# Design review: a nanobody against Thermotoga archease

This site on Thermotoga archease asks a binder to pack against a surface crowded with charge. Glutamate-rich helical segments lie beside strands that mix acidic, basic and hydrophobic side chains, and burying any charged group means replacing the water around it. The structures and binding effects described here are plausible, but all are computed rather than measured.

Target sequence: MRKPIEHTADIAYEISGNSYEELLEEARNILLEEEGIVLDTEEKEKMYPLEETEDAFFDTVNDWILEISKGWAPWRIKREGNELKVTFRKIRKKEGTEIKALTYHLLKFERDGDVLKTKVVFDT

Starting nanobody: QVQLVESGGGVVQPGRSLRLSCAASGFTVSTANIGWYRQAPGKQRELVARISYQFGSINYADSVKGRFTISRDNSKNTMYLQMNSLKPEDTAVYYCAALAEDPRGYLEAHWGQGTQVTVSS

Predicted starting complex, target first:
Amino acid sequence: MRKPIEHTADIAYEISGNSYEELLEEARNILLEEEGIVLDTEEKEKMYPLEETEDAFFDTVNDWILEISKGWAPWRIKREGNELKVTFRKIRKKEGTEIKALTYHLLKFERDGDVLKTKVVFDT
Amino acid sequence: QVQLVESGGGVVQPGRSLRLSCAASGFTVSTANIGWYRQAPGKQRELVARISYQFGSINYADSVKGRFTISRDNSKNTMYLQMNSLKPEDTAVYYCAALAEDPRGYLEAHWGQGTQVTVSS
């Protein structure tokens, strides 16, 4: 007997920017907007590698998703030497759709002139 | 405290242009995600254009790319949407929005009341 497998709903975007940081900024925006996140005043910081690769992007954004599950959302991104400093804000509430993971599906940096872009597919 | 006031909507013929303005108070537009959304009758509100806080990345809906331009004037604390080559399917109520801190320091979405744009022959 074969049963249908319930699929996780996916959300997909194409994101673009003139730099790796701008792609991260768009991923941050997707997380904040889809989850309907309202931020409080408390802050904490984490450092991430500035390794401008799909793997580093995947790891960084998935760590942000994990931090959101702990009540902290990314807000400010600052290059510090060979690292990124991300300032998180404490979450006051979430009113939207939970994003559970960024997948590797279609995750491939492509450059068209000065524009860096990729598709991003999130599990919900 | 936080207020967004749209202006510049109206009735125009296809192929014409309009410029929407959104005056902001209670926050500084350069420190917020700012954008334009629209809602056509019977449809959900959709993103039209956004300027993102920090690096200023700009995103457009595919349906408006090459025709619409979002901008801001930080000295006037105002954002704009230049809408060129308007089509009947652009008919909607247009809202400006910001993800910005309120006076308590909470960062949340704020919306204007909307301005009607109607494109018809």

Numbering is sequential along each chain, without an antibody scheme. Residues belong to the binder unless marked as the target's. Initially, CDR2 faces target Glu25, Glu26 and Asn29, while CDR3 meets target Leu39, Trp75, Arg89 and Arg92. Each mutant is made from the current lead, at first the starting nanobody.

## Polar contacts in CDR3 and CDR2

The Glu101Gln mutant's predicted binding underperforms the current lead. Glu101 forms a salt bridge with target Arg89, and glutamine offers a similar shape without the charge. The missing bridge is a likely cause, although the mutant cannot be placed reliably on the target.

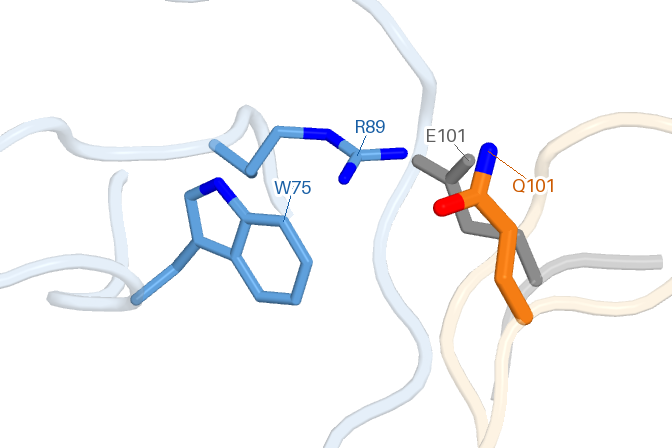
Glu101Gln beside target Trp75 and Arg89, with the old side chain gray, the new one orange and target residues blue. Only one of the repeated predictions is pictured each time, with dashes for its possible hydrogen bonds; the description keeps to bonds found in a majority of the models.

Ser52Arg appears to compromise modelled binding. Ser52 rests against target Glu25 and hydrogen-bonds to target Glu26 and Asn29. Arginine may be too large here despite its complementary charge, but there is no dependable pose to confirm this.

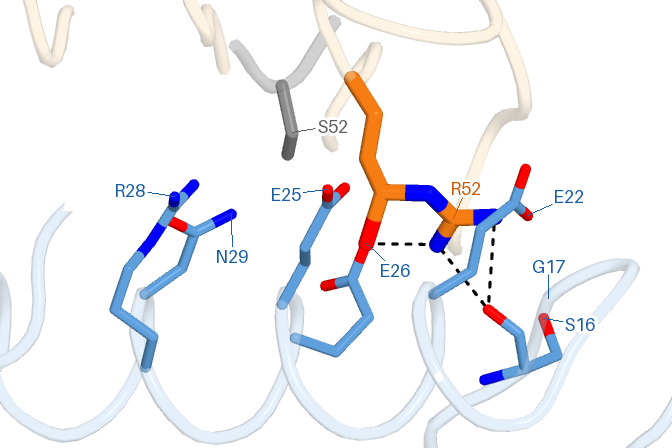
Ser52Arg among target Glu22, Glu25, Glu26 and Asn29.

## CDR3 against target Asp40 and Arg92

With Tyr106Ile installed, the nanobody is predicted to be a far superior binder, and it becomes the current lead. Both side chains lie against target Asp40 and Arg92, and Tyr53 loses a backbone hydrogen bond to target Arg28. These contacts do not explain the gain, though compact isoleucine may fit better than a ring.

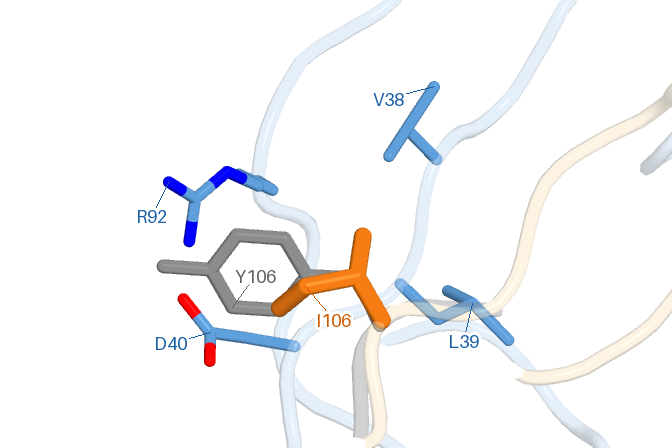
Tyr106Ile beside target Val38, Leu39, Asp40 and Arg92.

The Ile106Leu mutant falls far short of the current lead in computed binding. Leucine keeps the same packing partners, while Arg104 moves away from the like-charged target Arg92. Since leucine and isoleucine are isomers, shape probably matters, particularly isoleucine's branch at the beta carbon, next to the backbone.

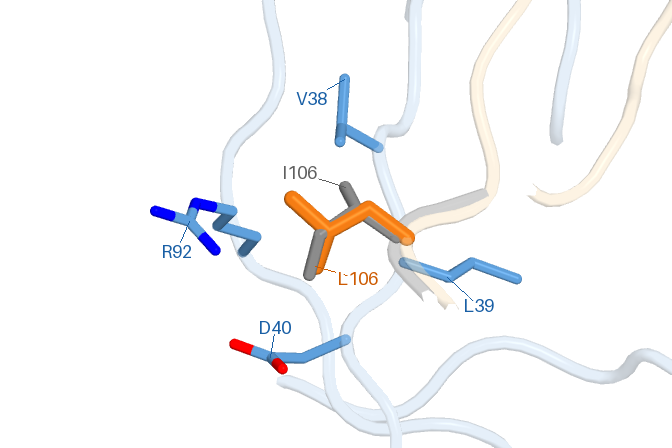
Ile106Leu beside target Asp40 and Arg92.

## The CDR2 flank and the target's Leu39–Trp75 patch

Asn59Leu appears neutral for predicted binding and is not kept. Asn59 touches and hydrogen-bonds to target Glu26, whereas leucine finds no lasting partner. Gln54 also loses packing with target Ile77, but new contacts from Tyr53 to target Arg28 and Arg76 may compensate.

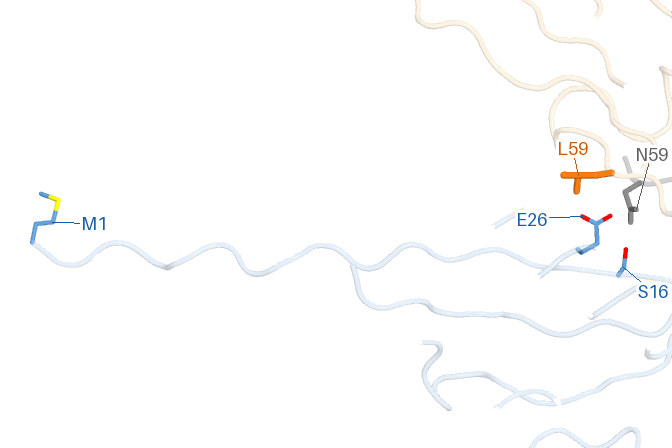
Asn59Leu with target Met1, Ser16 and Glu26.

With Leu107Val, the nanobody is expected to bind better, and this change joins Ile106 in the current lead. Valine preserves the main-chain hydrogen bond with target Leu39 and the packing against target Leu39 and Trp75. Tyr53 gains contact with target Arg28. The shorter side chain may let the loop settle more comfortably on this hydrophobic patch.

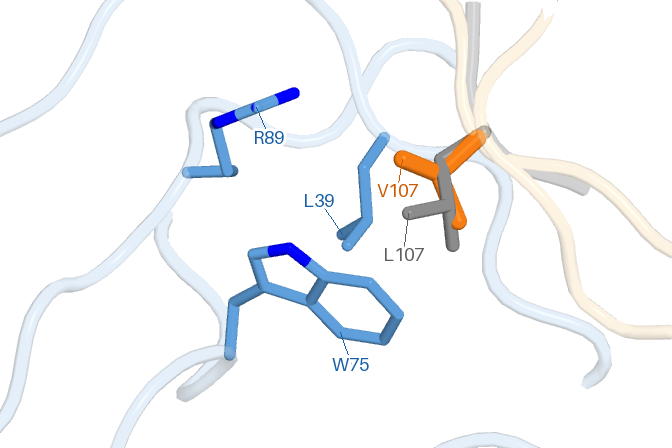
Leu107Val with target Leu39, Trp75 and Arg89.

The Ile58Lys mutant's modelled binding parallels the current lead, so Ile58 stays. Neither side chain makes sustained contact with the target, which probably leaves the added charge too distant to help.

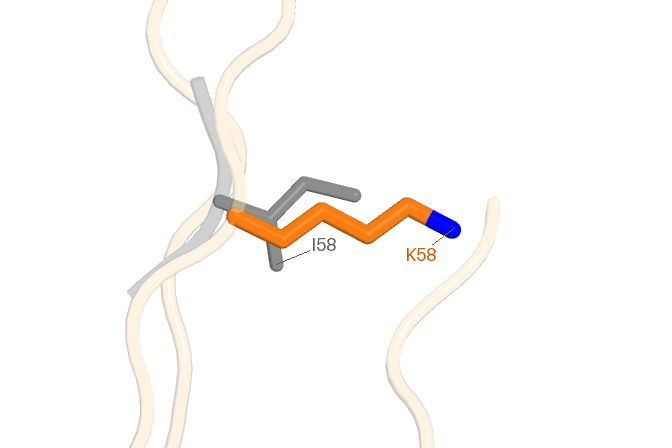
Ile58Lys, with no target residue near enough to be drawn.

## The CDR2 tip

Gln54Tyr appears to leave predicted binding about level and is not retained. Gln54 lies against target Arg76 and Ile77, with hydrogen bonds to target Glu25 and the Ile77 backbone. Tyrosine only grazes target Glu25, Ile77 and Lys78. As the pose shifts, Asn33 and Ser52 lose helix contacts while framework Gln44 reaches target Ile11 and Ala12, possibly an even trade.

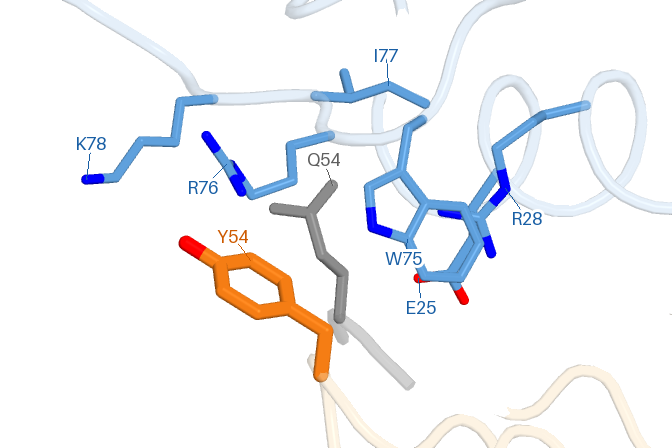
Gln54Tyr near target Glu25, Arg76, Ile77 and Lys78.

With Phe55Tyr installed, the nanobody is predicted to be a roughly equivalent binder, and Phe55 remains. Either ring covers target Glu21, Glu22, Glu25 and Ile77. Tyrosine adds hydrogen bonds to the target backbone at Ile77 and Arg79, which may only repay the cost of stripping water from its hydroxyl.

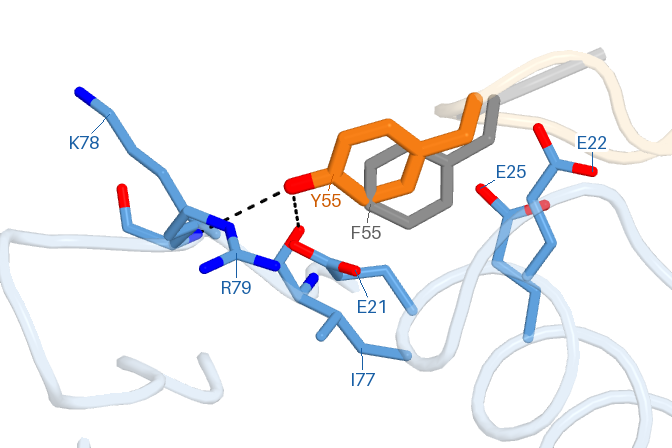
Phe55Tyr with target Glu21, Glu22, Glu25, Ile77 and Arg79.

## Packing along CDR3

The Ile106Trp mutant underperforms the current lead in predicted binding. Tryptophan still meets target Asp40 and Arg92 and adds a hydrogen bond to the former, but Tyr37 loses contact with target Glu33. This again suggests that isoleucine's shape matters more than extra bulk.

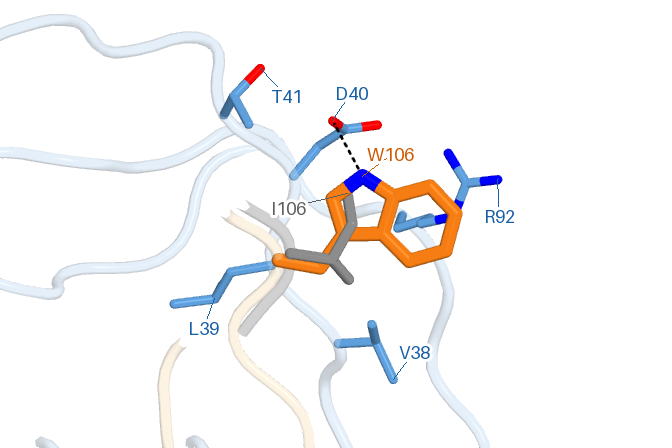
Ile106Trp beside target Asp40, Thr41 and Arg92.

Leu99Ile appears to boost computed binding and enters the current lead. Leucine contacts target Leu32 and Trp75, and isoleucine extends this to target Asn29 and Glu33. The pose shifts, bringing Tyr37 against target Tyr13, Gln44 into a hydrogen bond with the target's Asp10 backbone, and Arg45 into a salt bridge with target Glu34. These gains plausibly outweigh the helix contacts that Asn33 and Ser52 give up.

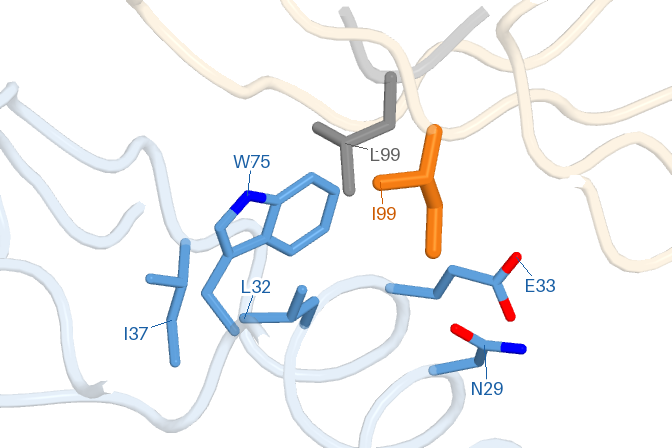
Leu99Ile among target Asn29, Leu32, Glu33 and Trp75.

## The base of CDR2

With Arg50Gln installed, the nanobody is expected to be a far inferior binder. Arg50 forms salt bridges with target Glu26 and Glu33 and leans on target Asn29. Glutamine manages only a hydrogen bond to target Glu26, and the pose moves, costing Tyr37 and Gln44 contacts.

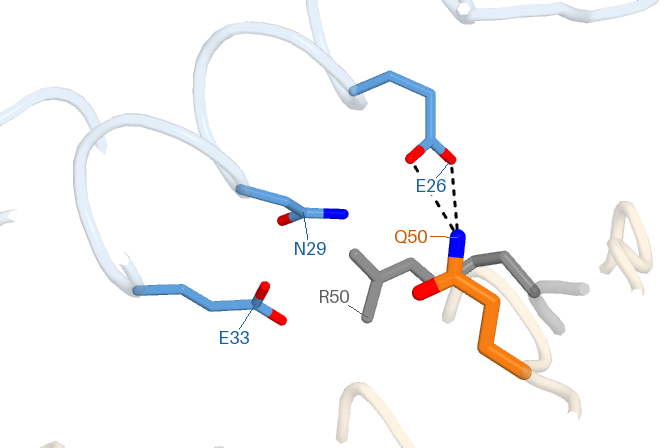
Arg50Gln facing target Glu26, Asn29 and Glu33.

The Arg50Ser mutant's predicted binding trails the current lead by a wide margin. Serine holds none of arginine's contacts, and the same framework contacts disappear, although Asn33 and Ser52 regain some hold on the helix. Both replacements suggest that this position needs arginine's reach and positive charge.

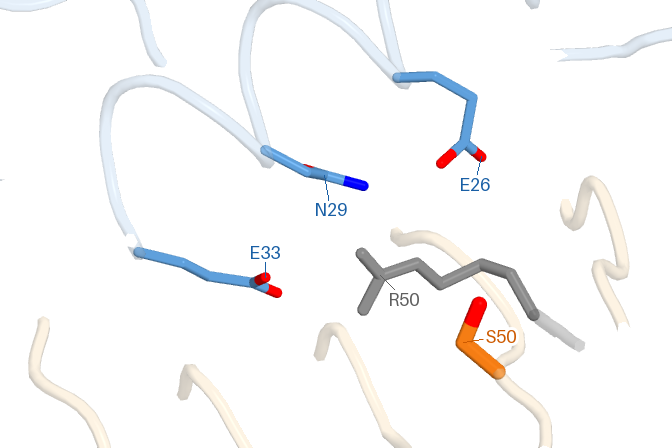
Arg50Ser facing target Glu26, Asn29 and Glu33.

Asn59Gly appears to compromise modelled binding severely. In the current lead, Asn59 rests on target Ser16. Glycine loses that contact, and Tyr37 and Gln44 contacts go too. Leucine is tolerated here without a target partner, so added backbone flexibility may be the problem, though that comparison comes from an earlier pose.

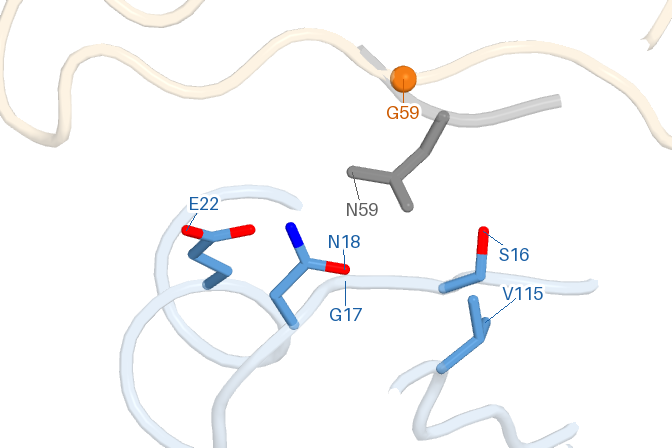
Asn59Gly near target Ser16, Gly17, Asn18 and Glu22.

## CDR3 against target Arg89

With Glu101Leu, the nanobody is predicted to bind far more weakly. Leucine merely brushes target Arg89 where glutamate forms a salt bridge. New contacts from Asn33, Tyr53 and Gln54 accompany losses at Tyr37 and Gln44. Together with Glu101Gln, this points to a need for negative charge.

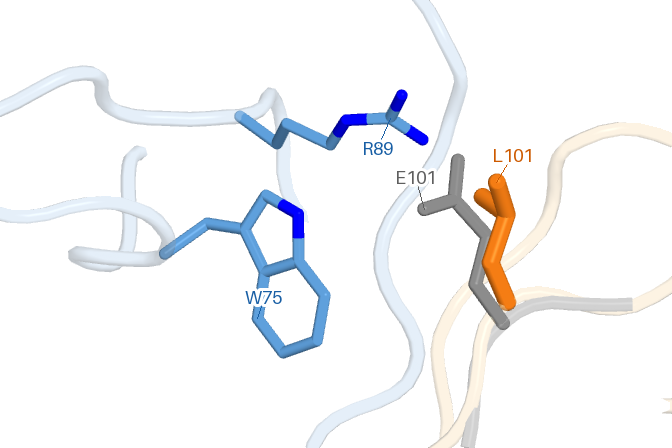
Glu101Leu beside target Trp75 and Arg89.

## The whole interface

The best design overall is Leu99Ile/Tyr106Ile/Leu107Val, which has a confidently modelled interface and is predicted to bind far better than the start.

Final sequence: QVQLVESGGGVVQPGRSLRLSCAASGFTVSTANIGWYRQAPGKQRELVARISYQFGSINYADSVKGRFTISRDNSKNTMYLQMNSLKPEDTAVYYCAAIAEDPRGIVEAHWGQGTQVTVSS

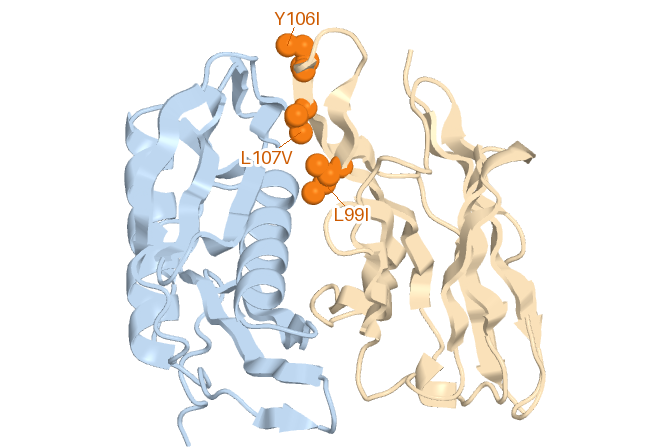
The final complex, with the target pale blue, the binder pale orange and the Leu99Ile/Tyr106Ile/Leu107Val side chains as orange spheres.

The predictions favor compact, beta-branched hydrophobic side chains in CDR3: Ile99 between the target's helix and its Trp75, Ile106 against target Asp40 and Arg92, and Val107 on target Leu39 and Trp75. They also favor complementary charges, with Arg50 spanning target Glu26 and Glu33 and Glu101 paired with target Arg89. Framework Tyr37, Gln44 and Arg45 broaden the modelled interface, although no mutant tests them directly.

The same predictions argue against removing either of those charges, putting arginine at 52 or glycine at 59, or using leucine, tyrosine or tryptophan at 106. Tyrosine at 54 or 55, lysine at 58 and leucine at 59 are tolerated in earlier leads but bring no clear benefit. At this site, preserving the salt bridges and refining side-chain shape looks more promising than adding bulk or hydrogen bonds.